Designing a nanobody against a bacterial KTSC domain-containing protein

The target is a bacterial KTSC domain-containing protein: MKMLIAFGLLFSTPLYADEVDSSIYNCTHKDTSLVRQVMITHQYPGCHVTYIKADETGNKTSKVLWRAQKSTNYCDNKGFDFVEETLQKKYGWVCVDDKNK

The starting nanobody, numbered sequentially along its chain: QVQLVESGGGLVQAGGSLRLSCTASGRTFSRYIVAWFRQAPGKERDRVSAISGDGDSTWYHDSVKGRFTISRDNAKNTVYLQMNSLKPEDTAVYYCAARDSDSDPPGPGKYYWGQGTQVTVSS

Modelled complex:
């Protein structure tokens, strides 16, 4: 019964690449070792924007800040504005778009 | 505001132990995440360990895992760093720093820093 390994390799189309598409901003700050993430998730026909915080002990919390039932562009705009206006301009975070979309 | 005082530093032989204390005044310390940092001459300040306000979560830099233990006694407004199996490379000024875990979530937070305590480990 050695077919399980070959079966798994042959049929591993990633389910994770189907209809859910996420882009992630990773944010750091020179005055702290803390990290922040903003995740913009498209789940056609809707979307949501999730704000993720990690503390000094590595514990993460998350909160959905915005969602839409029939628009993906709504979350793109809300997520980008939150990154640019709130995290970067107001609080001095440096955010980089993660290319693992 | 919170004011922090470190104590327990000193000179110790390699392989020895020290316990650092960080005592807070002015406010209830249990809201604060506390981290120990160290800075050797000519080097950047590095985070050594951290503990959540309730004490249930901890973090250790890889260079100190298994040798150092962070703990807290919130009734005494004190955080401890037990340092065992000390090495010459542990020589540094050790600082405690506290951050209010309830601070503005989008912001980076503000650390309140102690004045530091010298730890010197001789061969």
């Amino acid at each position: 019964m050695k077919m399980l390994i070959a079966f798994g390799l042959l049929f591993s189309t990633p389910l994770y690449a189907d209809e859910v598409d996420s882009s992630i901003y990773n944010c750091t700050h020179k005055d702290t070792s803390l990290v922040r993430q903003v995740m913009i998730t498209h789940q056609y026909p809707g979307c949501h924007v999730t704000y993720i915080k990690a503390d000094e002990t590595g514990n993460k919390t998350s909160k959905v800040l915005w969602r839409a039932q029939k628009s993906t562009n709504y979350c793109d705009n809300k997520g980008f504005d939150f990154v640019e206006e709130t995290l970067q301009k107001k609080y001095g975070w440096v955010c980089v778009d993660d290319k693992n979309k | 505001q919170v004011q922090l005082v470190e104590s327990g530093g000193g000179l110790v032989q390699a392989g020895g132990s020290l316990r650092l204390s960080c005592t807070a005044s002015g406010r209830t310390f249990s809201r604060y995440i506390v981290a120990w940092f160290r800075q050797a001459p000519g080097k950047e300040r590095d985070r050594v360990s951290a503990i959540s306000g309730d004490g249930d979560s901890t973090w250790y830099h890889d260079s100190v895992k298994g040798r150092f233990t962070i703990s807290r006694d919130n009734a005494k407004n004190t955080v401890y760093l037990q340092m065992n199996s000390l090495k010459p490379e542990d020589t540094a000024v050790y600082y405690c720093a506290a951050r209010d875990s309830d601070s503005d979530p989008p912001g980076p937070g503000k650390y309140y820093w102690g004045q530091g305590t010298q730890v010197t480990v001789s061969s």

All structures and binding effects here are computed predictions, and experiments might show something different.

What does S57T/G109P do to the starting nanobody? The model finds this mutant more likely to bind, and it becomes the template for further mutations. In CDR3, Gly109 has no steady contact, whereas Pro109 rests against the target's Thr32 and Leu34 and may also stiffen the loop. In CDR2, the new threonine still touches target Thr57 but loses serine's hydrogen bond to target Asn59. The binder's Asp104 also trades a hydrogen bond with target Tyr91 for contacts with Lys53.

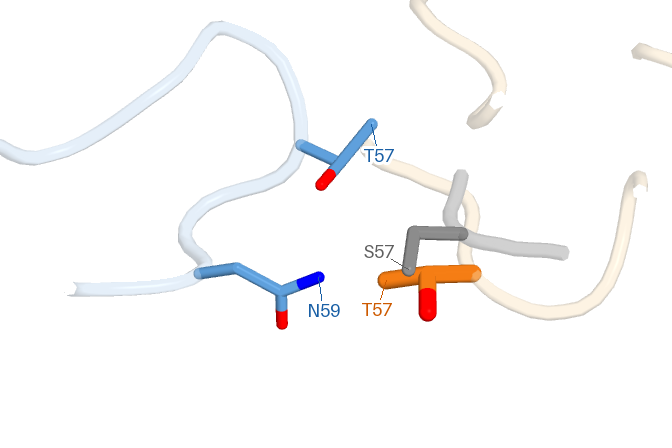
S57T beside target Thr57 and Asn59, with the old side chain in gray, the new one in orange and target residues in blue. Each close-up shows one of several predicted models, with close polar atoms joined by dashes; the discussion ignores those that don't recur across predictions.

How does I33P/I51R fare? Predicted binding becomes less likely, so the template stays. Ile33 in CDR1 lies against the target's Asp55 and Glu56, while proline only grazes Glu56. Position 51 hardly reaches the target as either residue. The lost packing may contribute, as may a lost hydrogen bond from framework Arg47 to target Ser33.

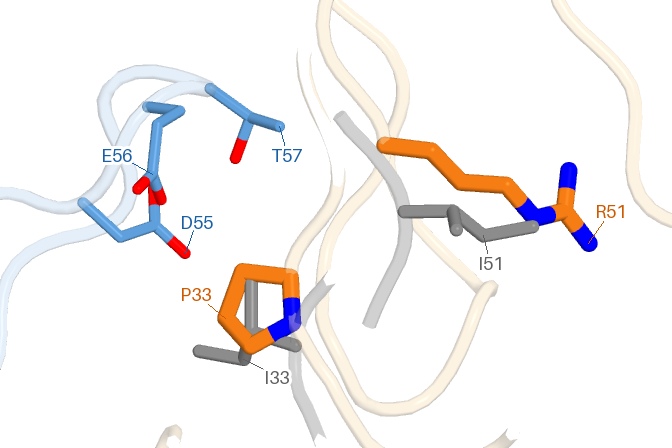
I33P/I51R with target Asp55, Glu56 and Thr57.

What about Y111L, in CDR3? By the model, this mutant is far less likely to bind. Tyr111 both leans on target Glu56 and hydrogen-bonds to it. Leucine is shorter, has no hydroxyl and scarcely meets the glutamate, which probably explains the drop.

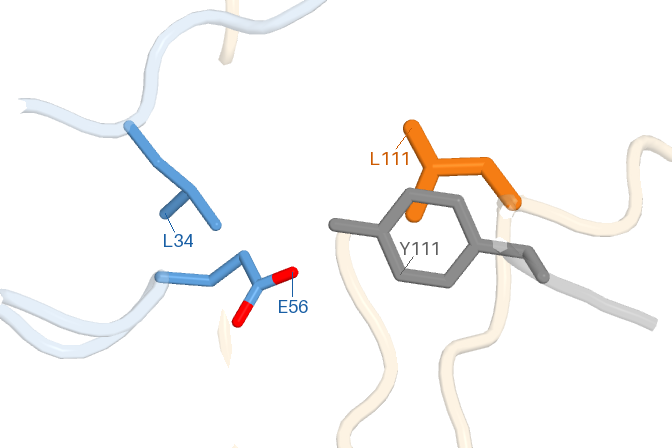
Y111L with target Leu34 and Glu56.

What happens with P106S/Y111T? The pair lowers the predicted chance of binding. Ser106 keeps proline's contact with target Tyr91 and its backbone hydrogen bond to Trp93, but no longer reaches Thr86. Thr111 loses hold of target Glu56 altogether. The contacts do not explain why this costs less than Y111L.

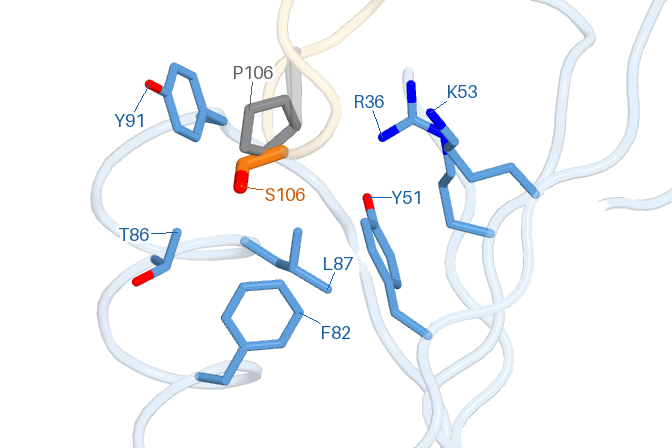
P106S among target residues including Thr86, Leu87 and Tyr91.

Where does I51W/P109L lead? The mutant is much less likely to bind, and the model cannot place it reliably. Leucine removes the rigid ring that sits on target Thr32 and Leu34, and tryptophan may crowd the nanobody's own fold, but both explanations are guesses.

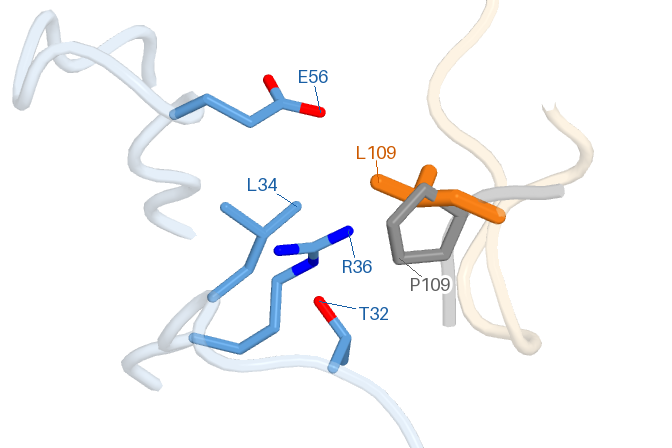
P109L with target Thr32, Leu34, Arg36 and Glu56.

And P109V/Y111D? Binding is again far less likely in the model, with no dependable structure of the complex. Besides giving up Pro109, this mutant swaps the tyrosine that bonds to target Glu56 for a negative charge that could repel it.

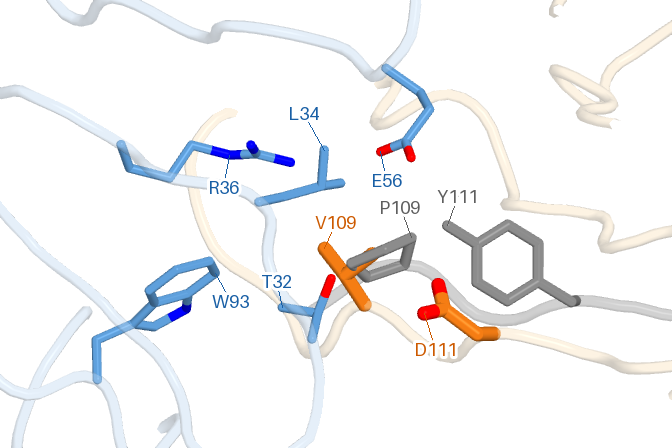
P109V/Y111D with target residues including Thr32, Leu34 and Glu56.

What comes of R99P/P106G, both in CDR3? This mutant is predicted to be more likely to bind and becomes the template. Pro99 gives up arginine's salt bridge to target Glu56. Gly106 loses the packing on target Thr86 and Tyr91, though its backbone still bonds to Trp93. Meanwhile the binder's Ala35 gains contact with target Glu56, and its Ile33 and Ala50 with target Thr57. Moving a proline may let the loop settle differently, but neither mutation can be credited alone.

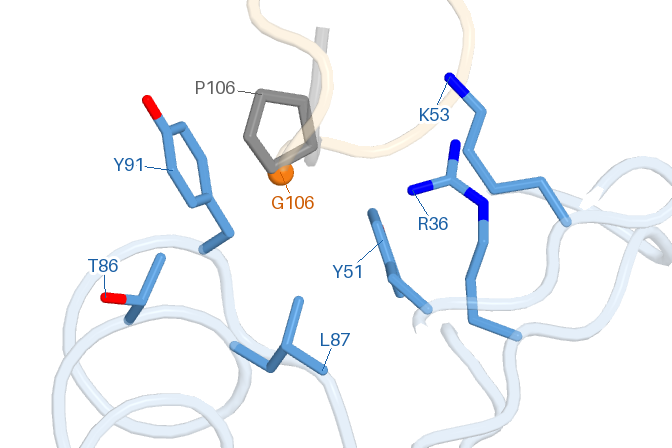
P106G among target residues including Lys53, Thr86 and Tyr91.

Does the reversion T57S matter? The modelled likelihood of binding is about the same, and the template keeps threonine. Serine restores the hydrogen bond to target Asn59, while the binder's Ile33 slips off target Thr57. This hints that G109P supplied the gain in S57T/G109P, although the template has changed since then.

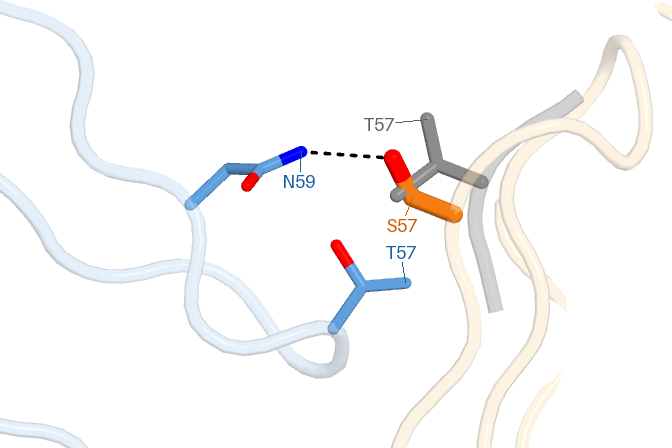
T57S with target Thr57 and Asn59.

How does the model judge I33Y/G107L? It finds the mutant far less likely to bind and offers no trustworthy pose. In the template, Ile33 fits against target Asp55 and Thr57, and the backbone of Gly107 hydrogen-bonds to target Arg36. Either site may lack room for a larger side chain.

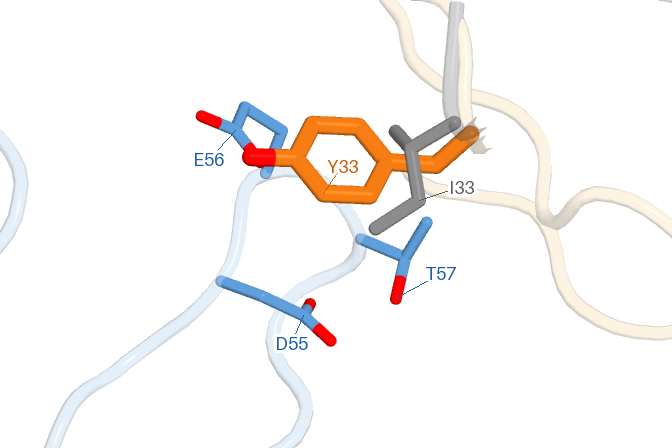
I33Y laid onto the template's pose, with target Asp55, Glu56 and Thr57.

What do the two arginines of I33R/P99R bring? They make predicted binding much less likely. Arg33 forms a salt bridge with target Asp55, and Arg99 regains the one with target Glu56. However, the binder's Ala35 and Ala50 lose their respective contacts with target Glu56 and Thr57. The charge pairs may not repay the cost of shedding water and disturbing close packing.

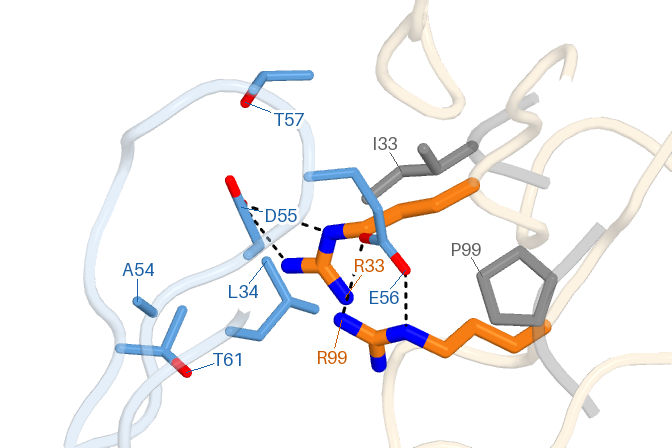
I33R/P99R with target residues including Asp55, Glu56 and Thr57.

And the opposite charge, in I33D/I51V? This mutant is also far less likely to bind, by the model. Asp33 puts a negative charge close to target Asp55, where isoleucine offers a neutral surface. Val51 hardly touches the target, just like Ile51, so repulsion is the more plausible cause.

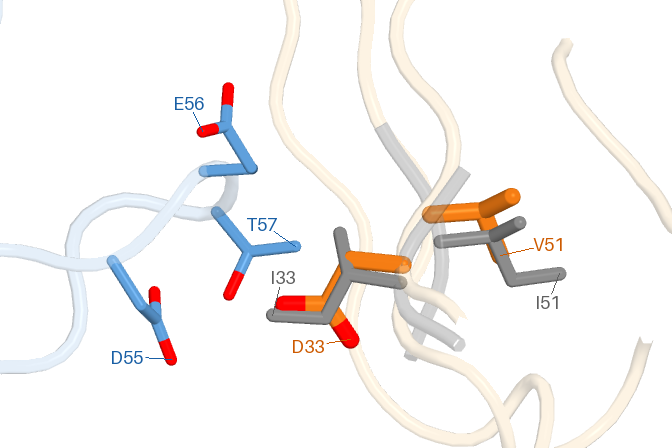
I33D/I51V with target Asp55, Glu56 and Thr57.

What is the effect of S52L/D104F? The computed chance of binding falls sharply, and no reliable pose emerges. Phenylalanine cannot make the side-chain hydrogen bond that Asp104 offers target Tyr91, and leucine adds bulk where Ser52 just brushes target Thr57. Either could be responsible.

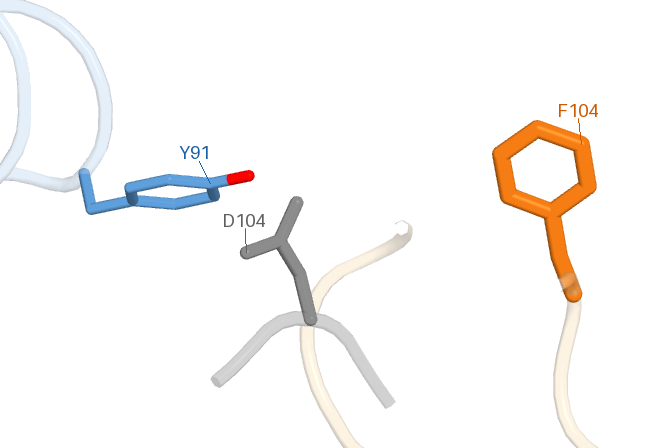
D104F laid onto the template's pose, beside target Tyr91.

How does S52L/P99K compare with the template? The model rates it much less likely to bind. Leu52 now presses on target Thr57 and Lys99 makes a salt bridge with target Glu56, but the binder's Ile33 shifts from target Asp55 and Thr57 to Glu56. The new contacts may come at the expense of a better existing fit.

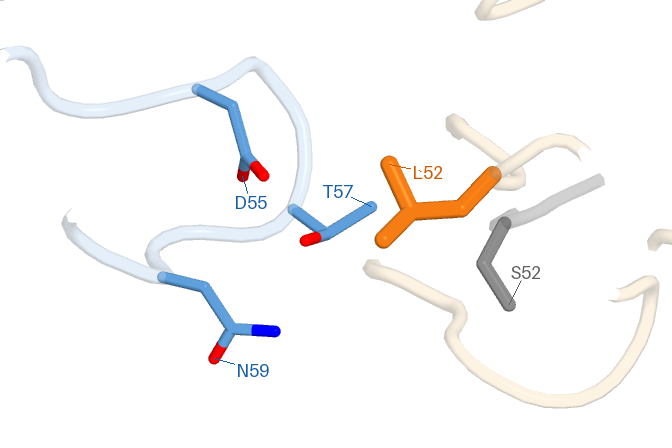
S52L with target Asp55, Thr57 and Asn59.

What does I33H do alone? It leaves the nanobody far less likely to bind in the model, which cannot settle on a placement. This isolates position 33, and suggests that a flat, polar ring substitutes poorly for isoleucine's branched hydrocarbon against target Asp55 and Thr57.

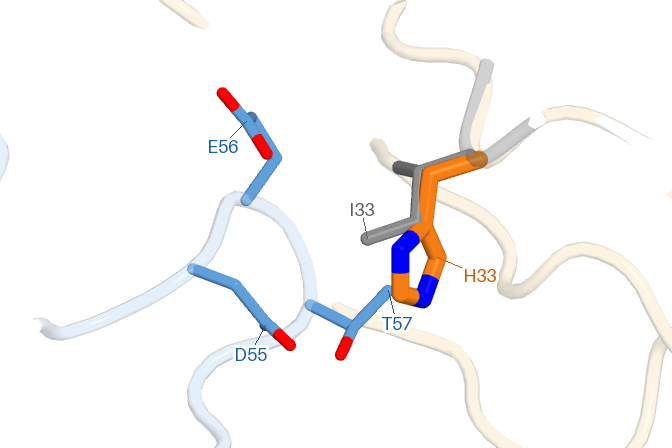
I33H laid onto the template's pose, with target Asp55, Glu56 and Thr57.

What about G106F? The mutant is more likely to bind, by the model, and takes over as the template. Phe106 keeps the backbone hydrogen bond to target Trp93 and adds packing against the target's Tyr51, Phe82, Thr86 and Tyr91. Its nonpolar ring appears to fill a largely aromatic pocket that glycine leaves empty and proline only partly reaches.

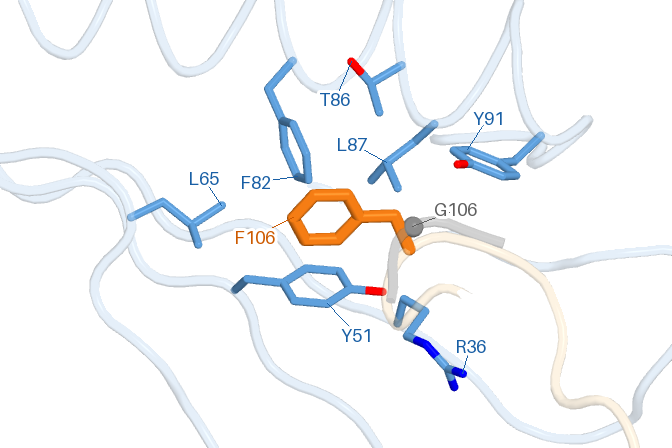
G106F among target residues including Tyr51, Phe82, Thr86 and Tyr91.

How does F106Y/P109H turn out? Binding is predicted to be far less likely. Tyr106 touches the same target residues as phenylalanine, while position 109 moves from target Thr32 to Leu34. Such small contact changes do not explain the drop, though a buried hydroxyl or the loss of proline's rigidity might.

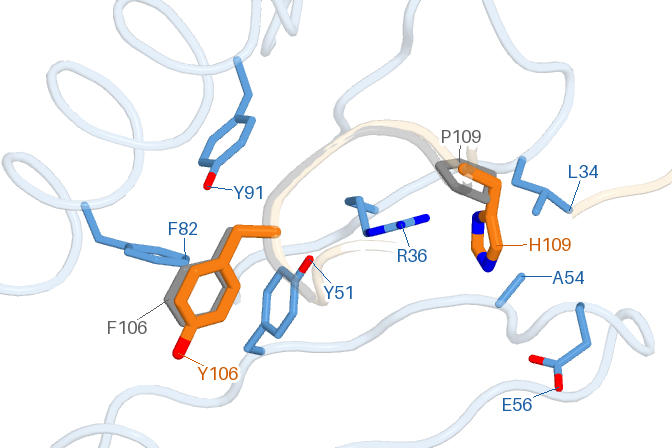
F106Y/P109H with target residues including Leu34, Tyr51, Phe82 and Tyr91.

What follows from G107T? The model makes this mutant much less likely to bind. The backbone hydrogen bond to target Arg36 disappears, threonine only skims target Tyr91, and the pose shifts, with the binder's Phe106 leaving target Thr86. The loop probably needs glycine's small size or backbone freedom here.

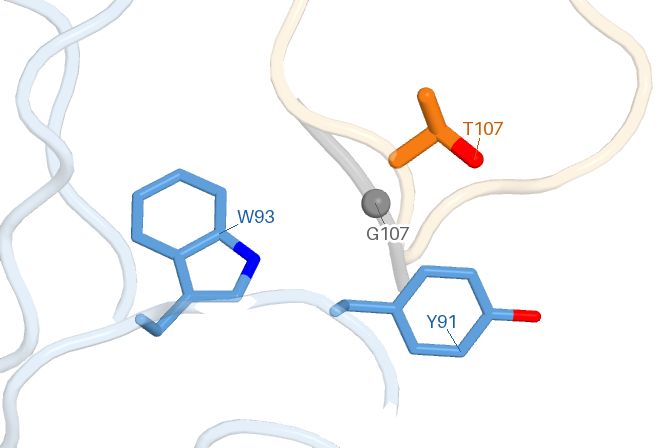
G107T with target Tyr91 and Trp93.

The best design carries S57T/R99P/P106F/G109P. By the model, it is far more likely to bind than the starting nanobody, and its interface is predicted with confidence.

Its sequence is: QVQLVESGGGLVQAGGSLRLSCTASGRTFSRYIVAWFRQAPGKERDRVSAISGDGDTTWYHDSVKGRFTISRDNAKNTVYLQMNSLKPEDTAVYYCAAPDSDSDPFGPPKYYWGQGTQVTVSS

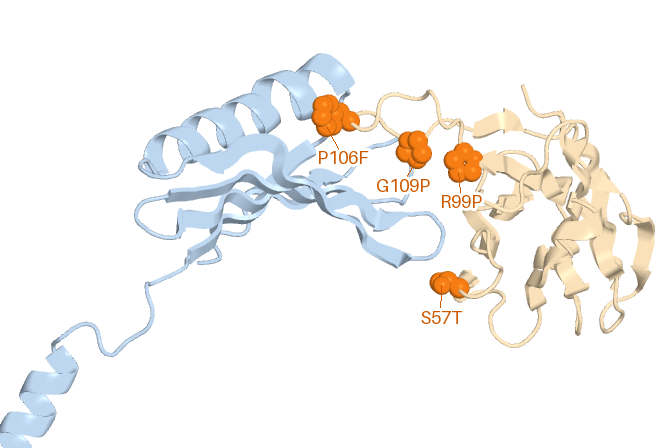
The final complex, with the target in pale blue, the binder in pale orange and side chains that differ from the start as orange spheres.

The predictions favor a binder that holds two patches of this target. At one, CDR3 sets Phe106 among the target's Tyr51, Phe82, Thr86 and Tyr91, while the backbones of Pro105, Phe106 and Gly107 hydrogen-bond to target Tyr51, Trp93 and Arg36, respectively. The binder's Asp104 bonds to target Tyr91, and its Pro108 and Pro109 rest on target His29 and Thr32.

At the other, the target's Asp55, Glu56 and Thr57 meet the binder's branched, nonpolar Ile33, small Ala50 and aromatic Trp59, with hydrogen bonds to Glu56 from Arg47 and Tyr111. Binder position 57 accepts serine or threonine.

The predictions argue against replacing Ile33 or Tyr111, or adding a side chain at 107. Mutants that replace Pro109, or Pro99 with a positive residue, also do poorly, though each carries a second mutation. Overall, close nonpolar packing and intact backbone hydrogen bonds are favored over extra salt bridges.